Scientist: The target is bL21, a protein of the large subunit of the bacterial ribosome. Its sequence is: MYAVIKTGGKQYKVQPNDLVEVERIKGEPGTKIVFGEVLAIGDTGKIEVGSPFIKDSSVEAEIVDQYRGEKLTVFKMKRRKSYRRKKGHRQEITQVKINSIKN

The starting design is an 85-residue minibinder: SEEMRRLMAIGSSAAEALRARGVSEGDALFVYTNIMLALLEVPGHPMEEVLRVLEERAREFLPPHEYEKHKGLMREIVREAYASQ

Backbone model:
């Protein structure tokens, strides 16, 4: 069983026991969290897609770690600023373990 | 309604085209989800608008590696789904 969730402005394909890196969520390791924005659930060839969210569904997870990841480089780097990296801004990342998909 | 019926017909064709490609269940779910969300956003479902919205949504909301992995397949599946209408 898979779910597609939206958190921090991004979509993630998840299943139970996955370790997933998402945009920072407040909490210490061990904090239980619930993702309520579920866009789709798929199980054994059966797919349900929300409009845009599936009503009465959620994904339960637990924070495992908090750290800073690689610097985001999706902006236009071409330019001239590339030769002088002014400040390395790393996105803050929360690693979560997916515990269950509730539908 | 006629609009919902057309949406479901395009969706069914997209699902069938995805099955024919033999991609993993997870990848199929991801691609299908984004196609259906684009269809829901576009009144009347003209293909070129659906493709544009799909591209815009995928670029904004998918992690970069997922966008690069799926962008071509999403376009192909939409074109095939419409071709079978």

Where does it sit on the target?

Colleague: On a site made mostly of strands. The binder's second helix covers a largely nonpolar patch that includes target Y2, V4, L39, I47 and V49, while its third helix meets a polar stretch around target K6, K10 and Q11. All structures and effects on binding here are computed, reflecting a model's assessment of the predicted interface rather than any measurement.

Scientist: What does the substitution L29Y do in the binder's second helix?

Colleague: The predicted effect is strongly negative. Binder L29 nestles among target Y2, A3, V4, I41, G42 and I47, whereas the tyrosine candidate cannot be placed reliably. The larger, more polar ring probably fits that hollow poorly.

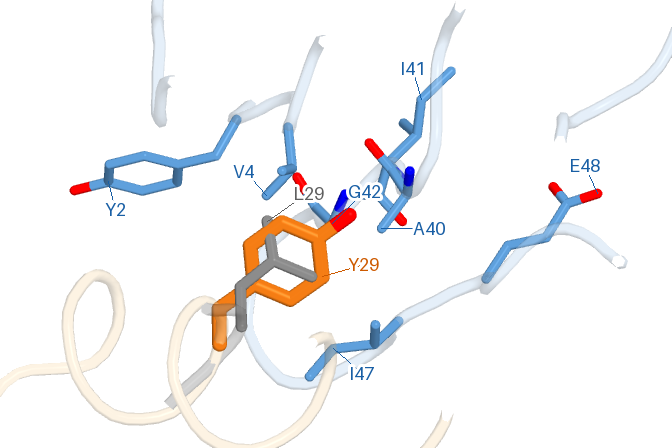
L29Y, with the old side chain in gray, the new one in orange and target residues, including Y2, V4 and I47, in blue. Each close-up shows one of several predicted models, with close polar atoms joined by dashes; some don't hold up in repeat predictions, and the text doesn't count them.

Scientist: And F61E, in the third helix?

Colleague: This candidate is predicted to bind more tightly, and it becomes the current lead. The phenylalanine rests against target K6 and Q11. Glutamate keeps the backbone-to-backbone hydrogen bond with Q11, adds another hydrogen bond to it, and forms a salt bridge with K6. An acid seems a better match for these polar neighbors. Binder L62 also settles against Q11.

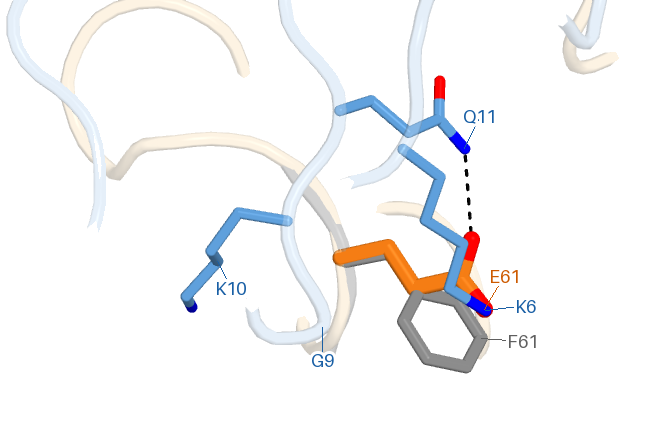
F61E beside target K6, G9, K10 and Q11.

Scientist: How does P63L fare, in the loop after that helix?

Colleague: Its predicted effect is positive, so it joins F61E in the current lead. Proline only grazes target Q11 and Y12, while leucine lies against K10 and Y12. Its longer reach plausibly lets it cover the lysine's hydrocarbon stem and the tyrosine ring.

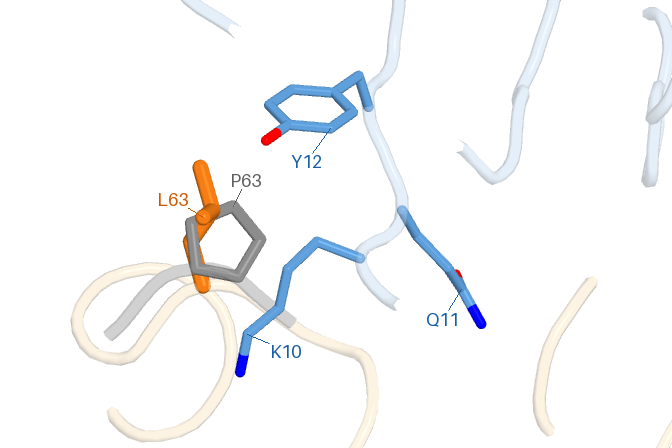
P63L with target K10, Q11 and Y12.

Scientist: What about L29E together with L63M?

Colleague: The pair is predicted to bind more weakly than the current lead. Binder E29 still touches target Y2 and I47 but loses V4, and binder M63 keeps target K10 but loses Y12. Placing a charge in the nonpolar patch may be costly, though either substitution could be responsible.

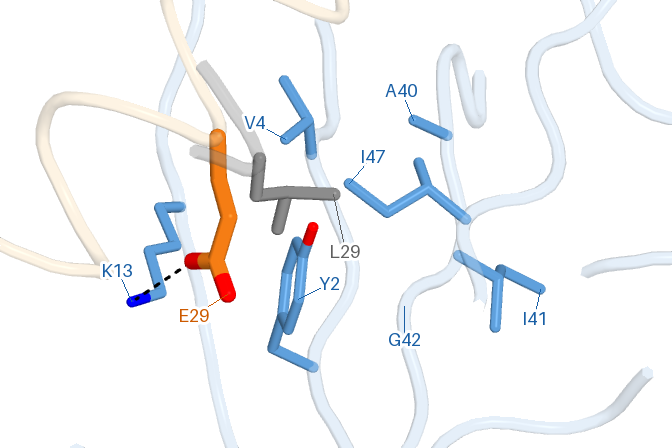
L29E among target residues including Y2, V4, K13 and I47.

Scientist: Suppose E25Q, early in the second helix, is combined with L63Y.

Colleague: Predicted binding is much weaker. Binder E25 hydrogen-bonds to the backbone of target T44, whereas glutamine only brushes Y2, T44 and G45. Binder Y63 stays against target K10 and Y12 and adds a hydrogen bond to Y12, but binder L37 loses contact with target V49. A new hydrogen bond evidently does not guarantee a better interface.

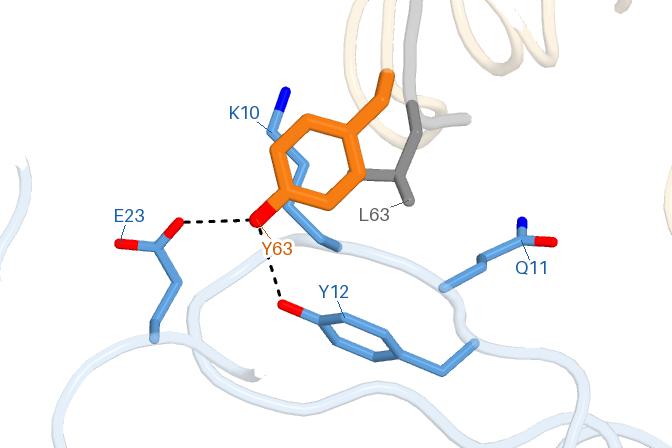
L63Y near target K10, Q11, Y12 and E23.

Scientist: What happens with A28F and N34I, both in the second helix?

Colleague: Together they have a large negative predicted effect. Binder F28 leans on target I47, which alanine hardly reaches, and binder T33 gains target V4. However, isoleucine cannot make the hydrogen bond from binder N34 to target Q11 and finds no lasting partner. Binder E61 and L63 also lose their packing against target K6 and K10, respectively. A loosened polar end may outweigh the gains.

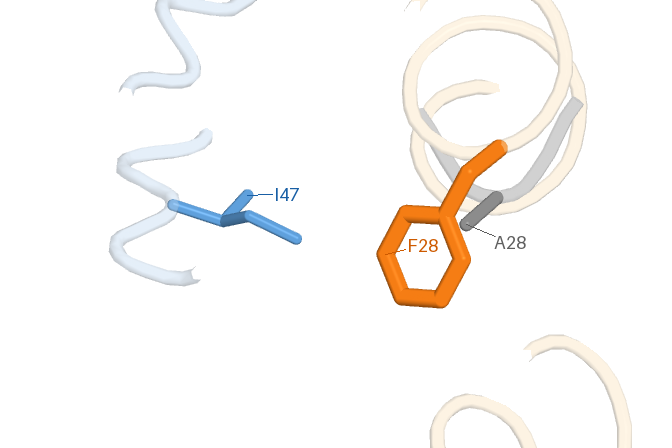
A28F next to target I47.

Scientist: And E60D, in the third helix?

Colleague: Predicted binding is essentially unchanged, so the current lead keeps E60. Both residues form a backbone hydrogen bond with target K10, which probably explains why side-chain length matters little.

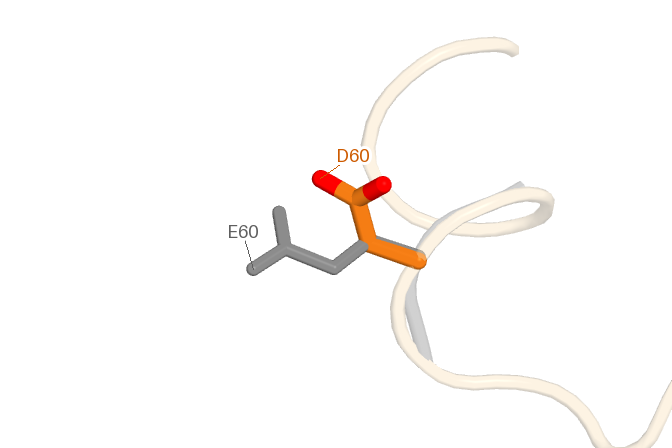
E60D, with no target residue near enough to be drawn.

Scientist: What does E25V do?

Colleague: That candidate is predicted to bind far more weakly. Where glutamate bonds to the backbone of target T44, valine offers only a short, branched, nonpolar side chain. No dependable arrangement of the complex emerges, so the cause remains uncertain.

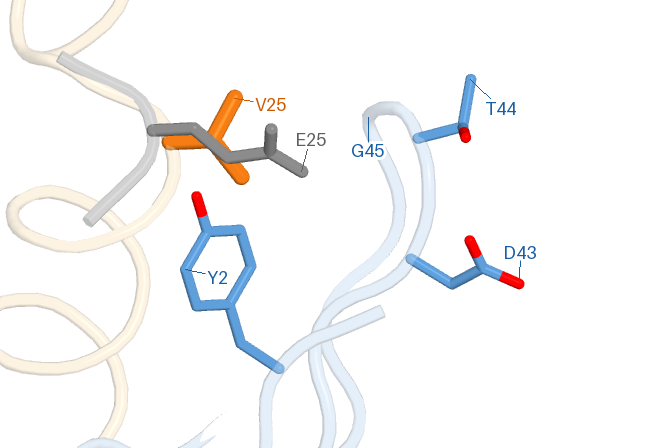
E25V laid onto the earlier design's pose, with target Y2, D43, T44 and G45.

Scientist: How about E25D with Y32W, further along the same helix?

Colleague: The predicted effect is strongly negative. The shorter aspartate loses the bond to target T44 and only skims Y2, so keeping the charge does not preserve the contact. Tryptophan covers target I47 and V49, as tyrosine does. The visible loss is at binder position 25, but the bulkier ring could also contribute.

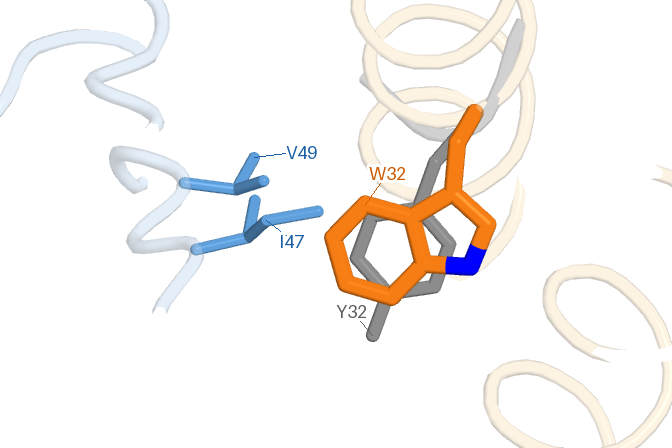
Y32W against target I47 and V49.

Scientist: What comes of E61G?

Colleague: Much weaker predicted binding. Glycine holds no consistent contact with the target, giving up the salt bridge to K6 and the bonds to Q11, even the one between backbones. This suggests that a side chain here helps steady the main chain, which glycine leaves more flexible.

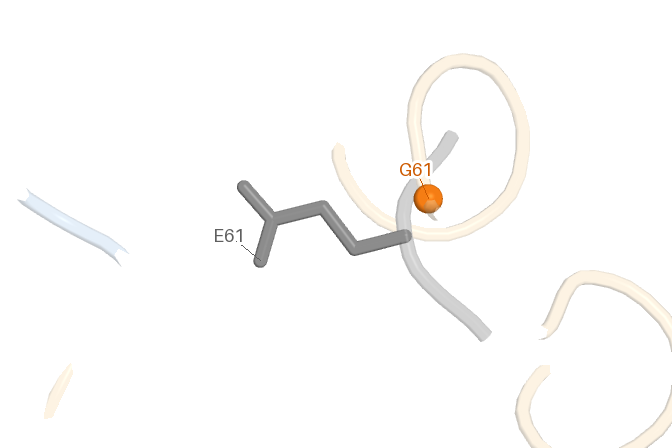
E61G, with the old binder laid onto the new pose and no target residue close enough to draw.

Scientist: And F30L with L40Q, both in the second helix?

Colleague: This candidate is predicted to bind more tightly, and both substitutions pass into the current lead. Binder F30 touches target V4, Q11, Y12 and K13, while leucine keeps only V4. Binder L40 scarcely meets target G50 and S51, while glutamine hydrogen-bonds to the G50 backbone. The new bond may secure that loop, or the smaller leucine may sit more easily, but their contributions cannot be separated.

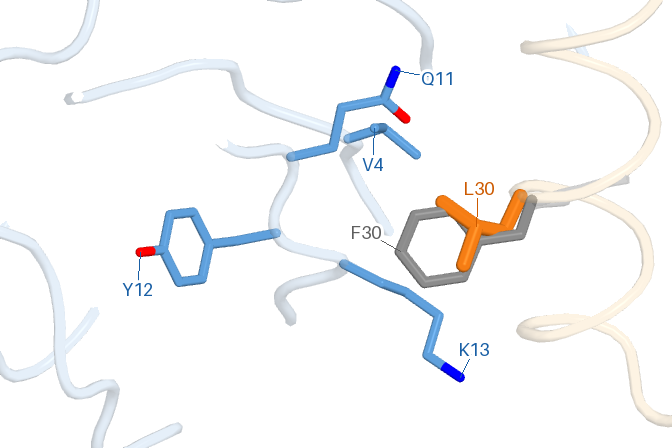
F30L with target V4, Q11, Y12 and K13.

Scientist: What is the effect of E25Y?

Colleague: It is predicted to be neutral and is not carried forward. In the current lead, binder E25 rests on target Y2. Tyrosine extends that contact to G42, G45 and I47 and hydrogen-bonds to the backbones of D43 and K46, while binder L29 loses target G42. The contacts do not explain why this broader footprint brings no gain.

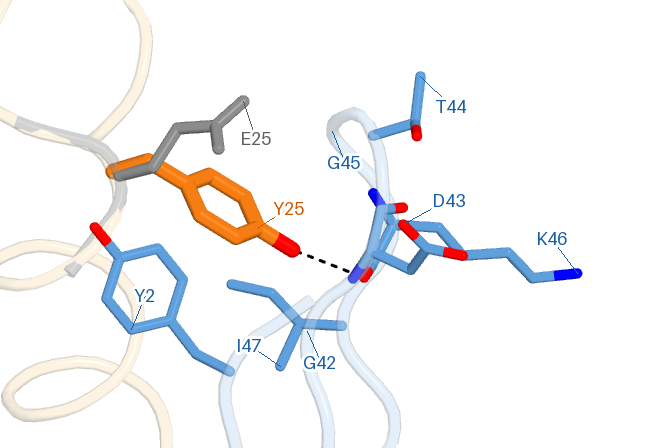
E25Y alongside target Y2 and the stretch from G42 to I47.

Scientist: And L37Q, later in the second helix?

Colleague: Predicted binding stays about level, so L37 remains. Leucine contacts target L39, V49 and P52. Glutamine gives up L39 but hydrogen-bonds to the backbones of G50 and P52. Binder Q40 also engages target S51, and binder R57 no longer sits near the similarly charged target K6. The polar gains may simply offset poorer nonpolar burial.

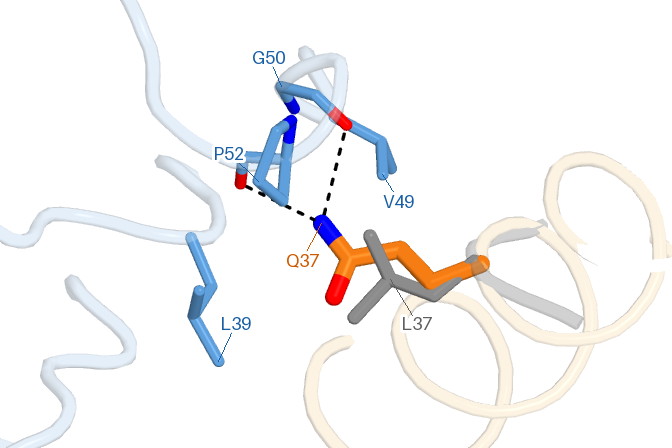
L37Q with target L39, V49, G50 and P52.

Scientist: What if A28F is paired with E61D?

Colleague: There is no appreciable predicted change, and the current lead stands. Aspartate retains the salt bridge to target K6 and the backbone bond with Q11, though not the additional hydrogen bond. Binder F28 again reaches target I47, binder L29 trades I47 for A40 and I41, and binder L30 gains target K13. Since A28F is tolerated here, N34I looks the likelier cause of the earlier drop, although the backgrounds differ.

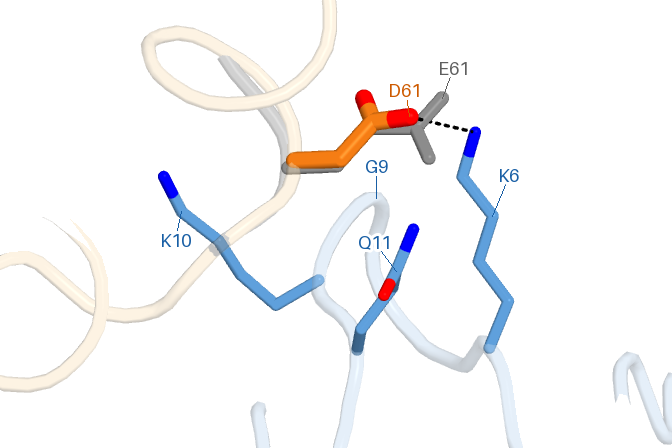
E61D beside target K6, G9, K10 and Q11.

Scientist: How does N34T fare?

Colleague: The predicted effect is negative. Asparagine hydrogen-bonds to target Q11, which threonine hardly touches, and binder E61 loses its packing against target K6. Both losses also occur in the N34I candidate, suggesting that this position needs the reach and geometry of asparagine's amide.

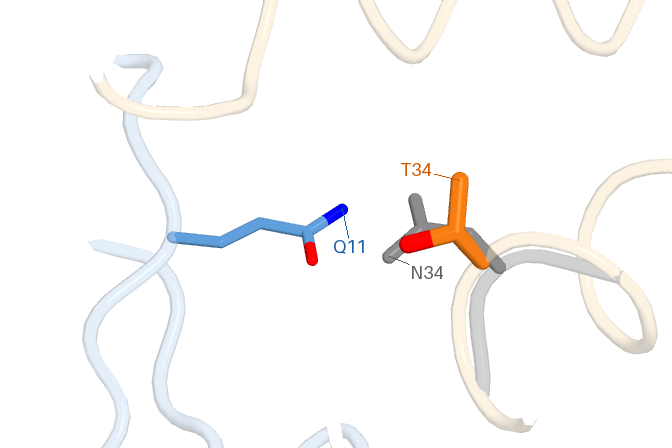
N34T next to target Q11.

Scientist: And L29I?

Colleague: It is predicted to bind about as tightly, so L29 stays. Isoleucine keeps target Y2, V4 and I47, exchanging A3 and G42 for K13, A40 and I41. Target K13 loses its salt bridge with binder D27 but gains a backbone hydrogen bond with binder G26 and contact with binder L30. The hollow seems to accept either aliphatic shape.

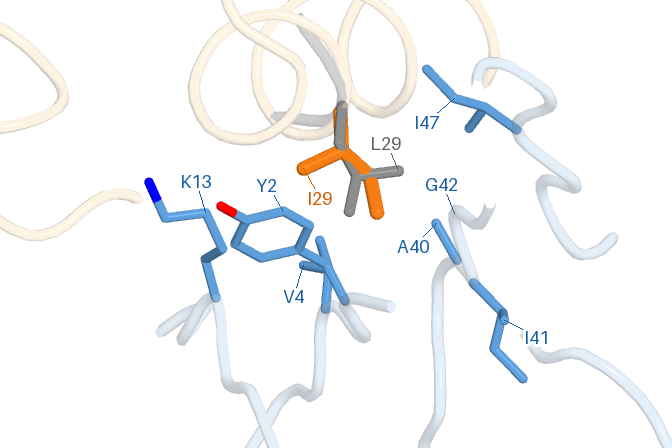
L29I among target residues including Y2, V4, K13, A40 and I47.

Scientist: Which candidate comes out best overall?

Colleague: The one carrying F30L, L40Q, F61E and P63L. It is predicted to bind far more tightly than the start, with a confidently modelled interface. Its sequence is: SEEMRRLMAIGSSAAEALRARGVSEGDALLVYTNIMLALQEVPGHPMEEVLRVLEERAREELLPHEYEKHKGLMREIVREAYASQ

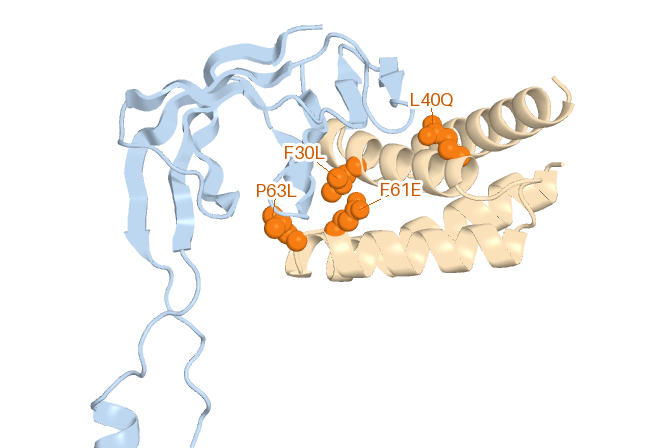
The whole final complex, with the target pale blue, the binder pale orange and the side chains that differ from the start as orange spheres.

Scientist: So what does this target want from a binder?

Colleague: The predictions favor a nonpolar helix face flanked by well-placed polar groups. Binder position 29 suits leucine or isoleucine against target Y2, V4 and I47, while binder Y32, M36 and L37 cover the area around target V49. At the polar end, they favor an acid at binder position 61 for target K6, asparagine at 34 for target Q11, and leucine at 63 for target Y12. Leucine at 30 and glutamine at 40 are favored as a pair, and there is room for aspartate at 60 or glutamine at 37.

They argue against tyrosine, and possibly a charge, at binder position 29, glycine at 61, and threonine or probably isoleucine at 34. Position 25 accepts glutamate or tyrosine but not valine. Extra contacts alone are a poor guide, since several candidates gain them with no improvement in predicted binding.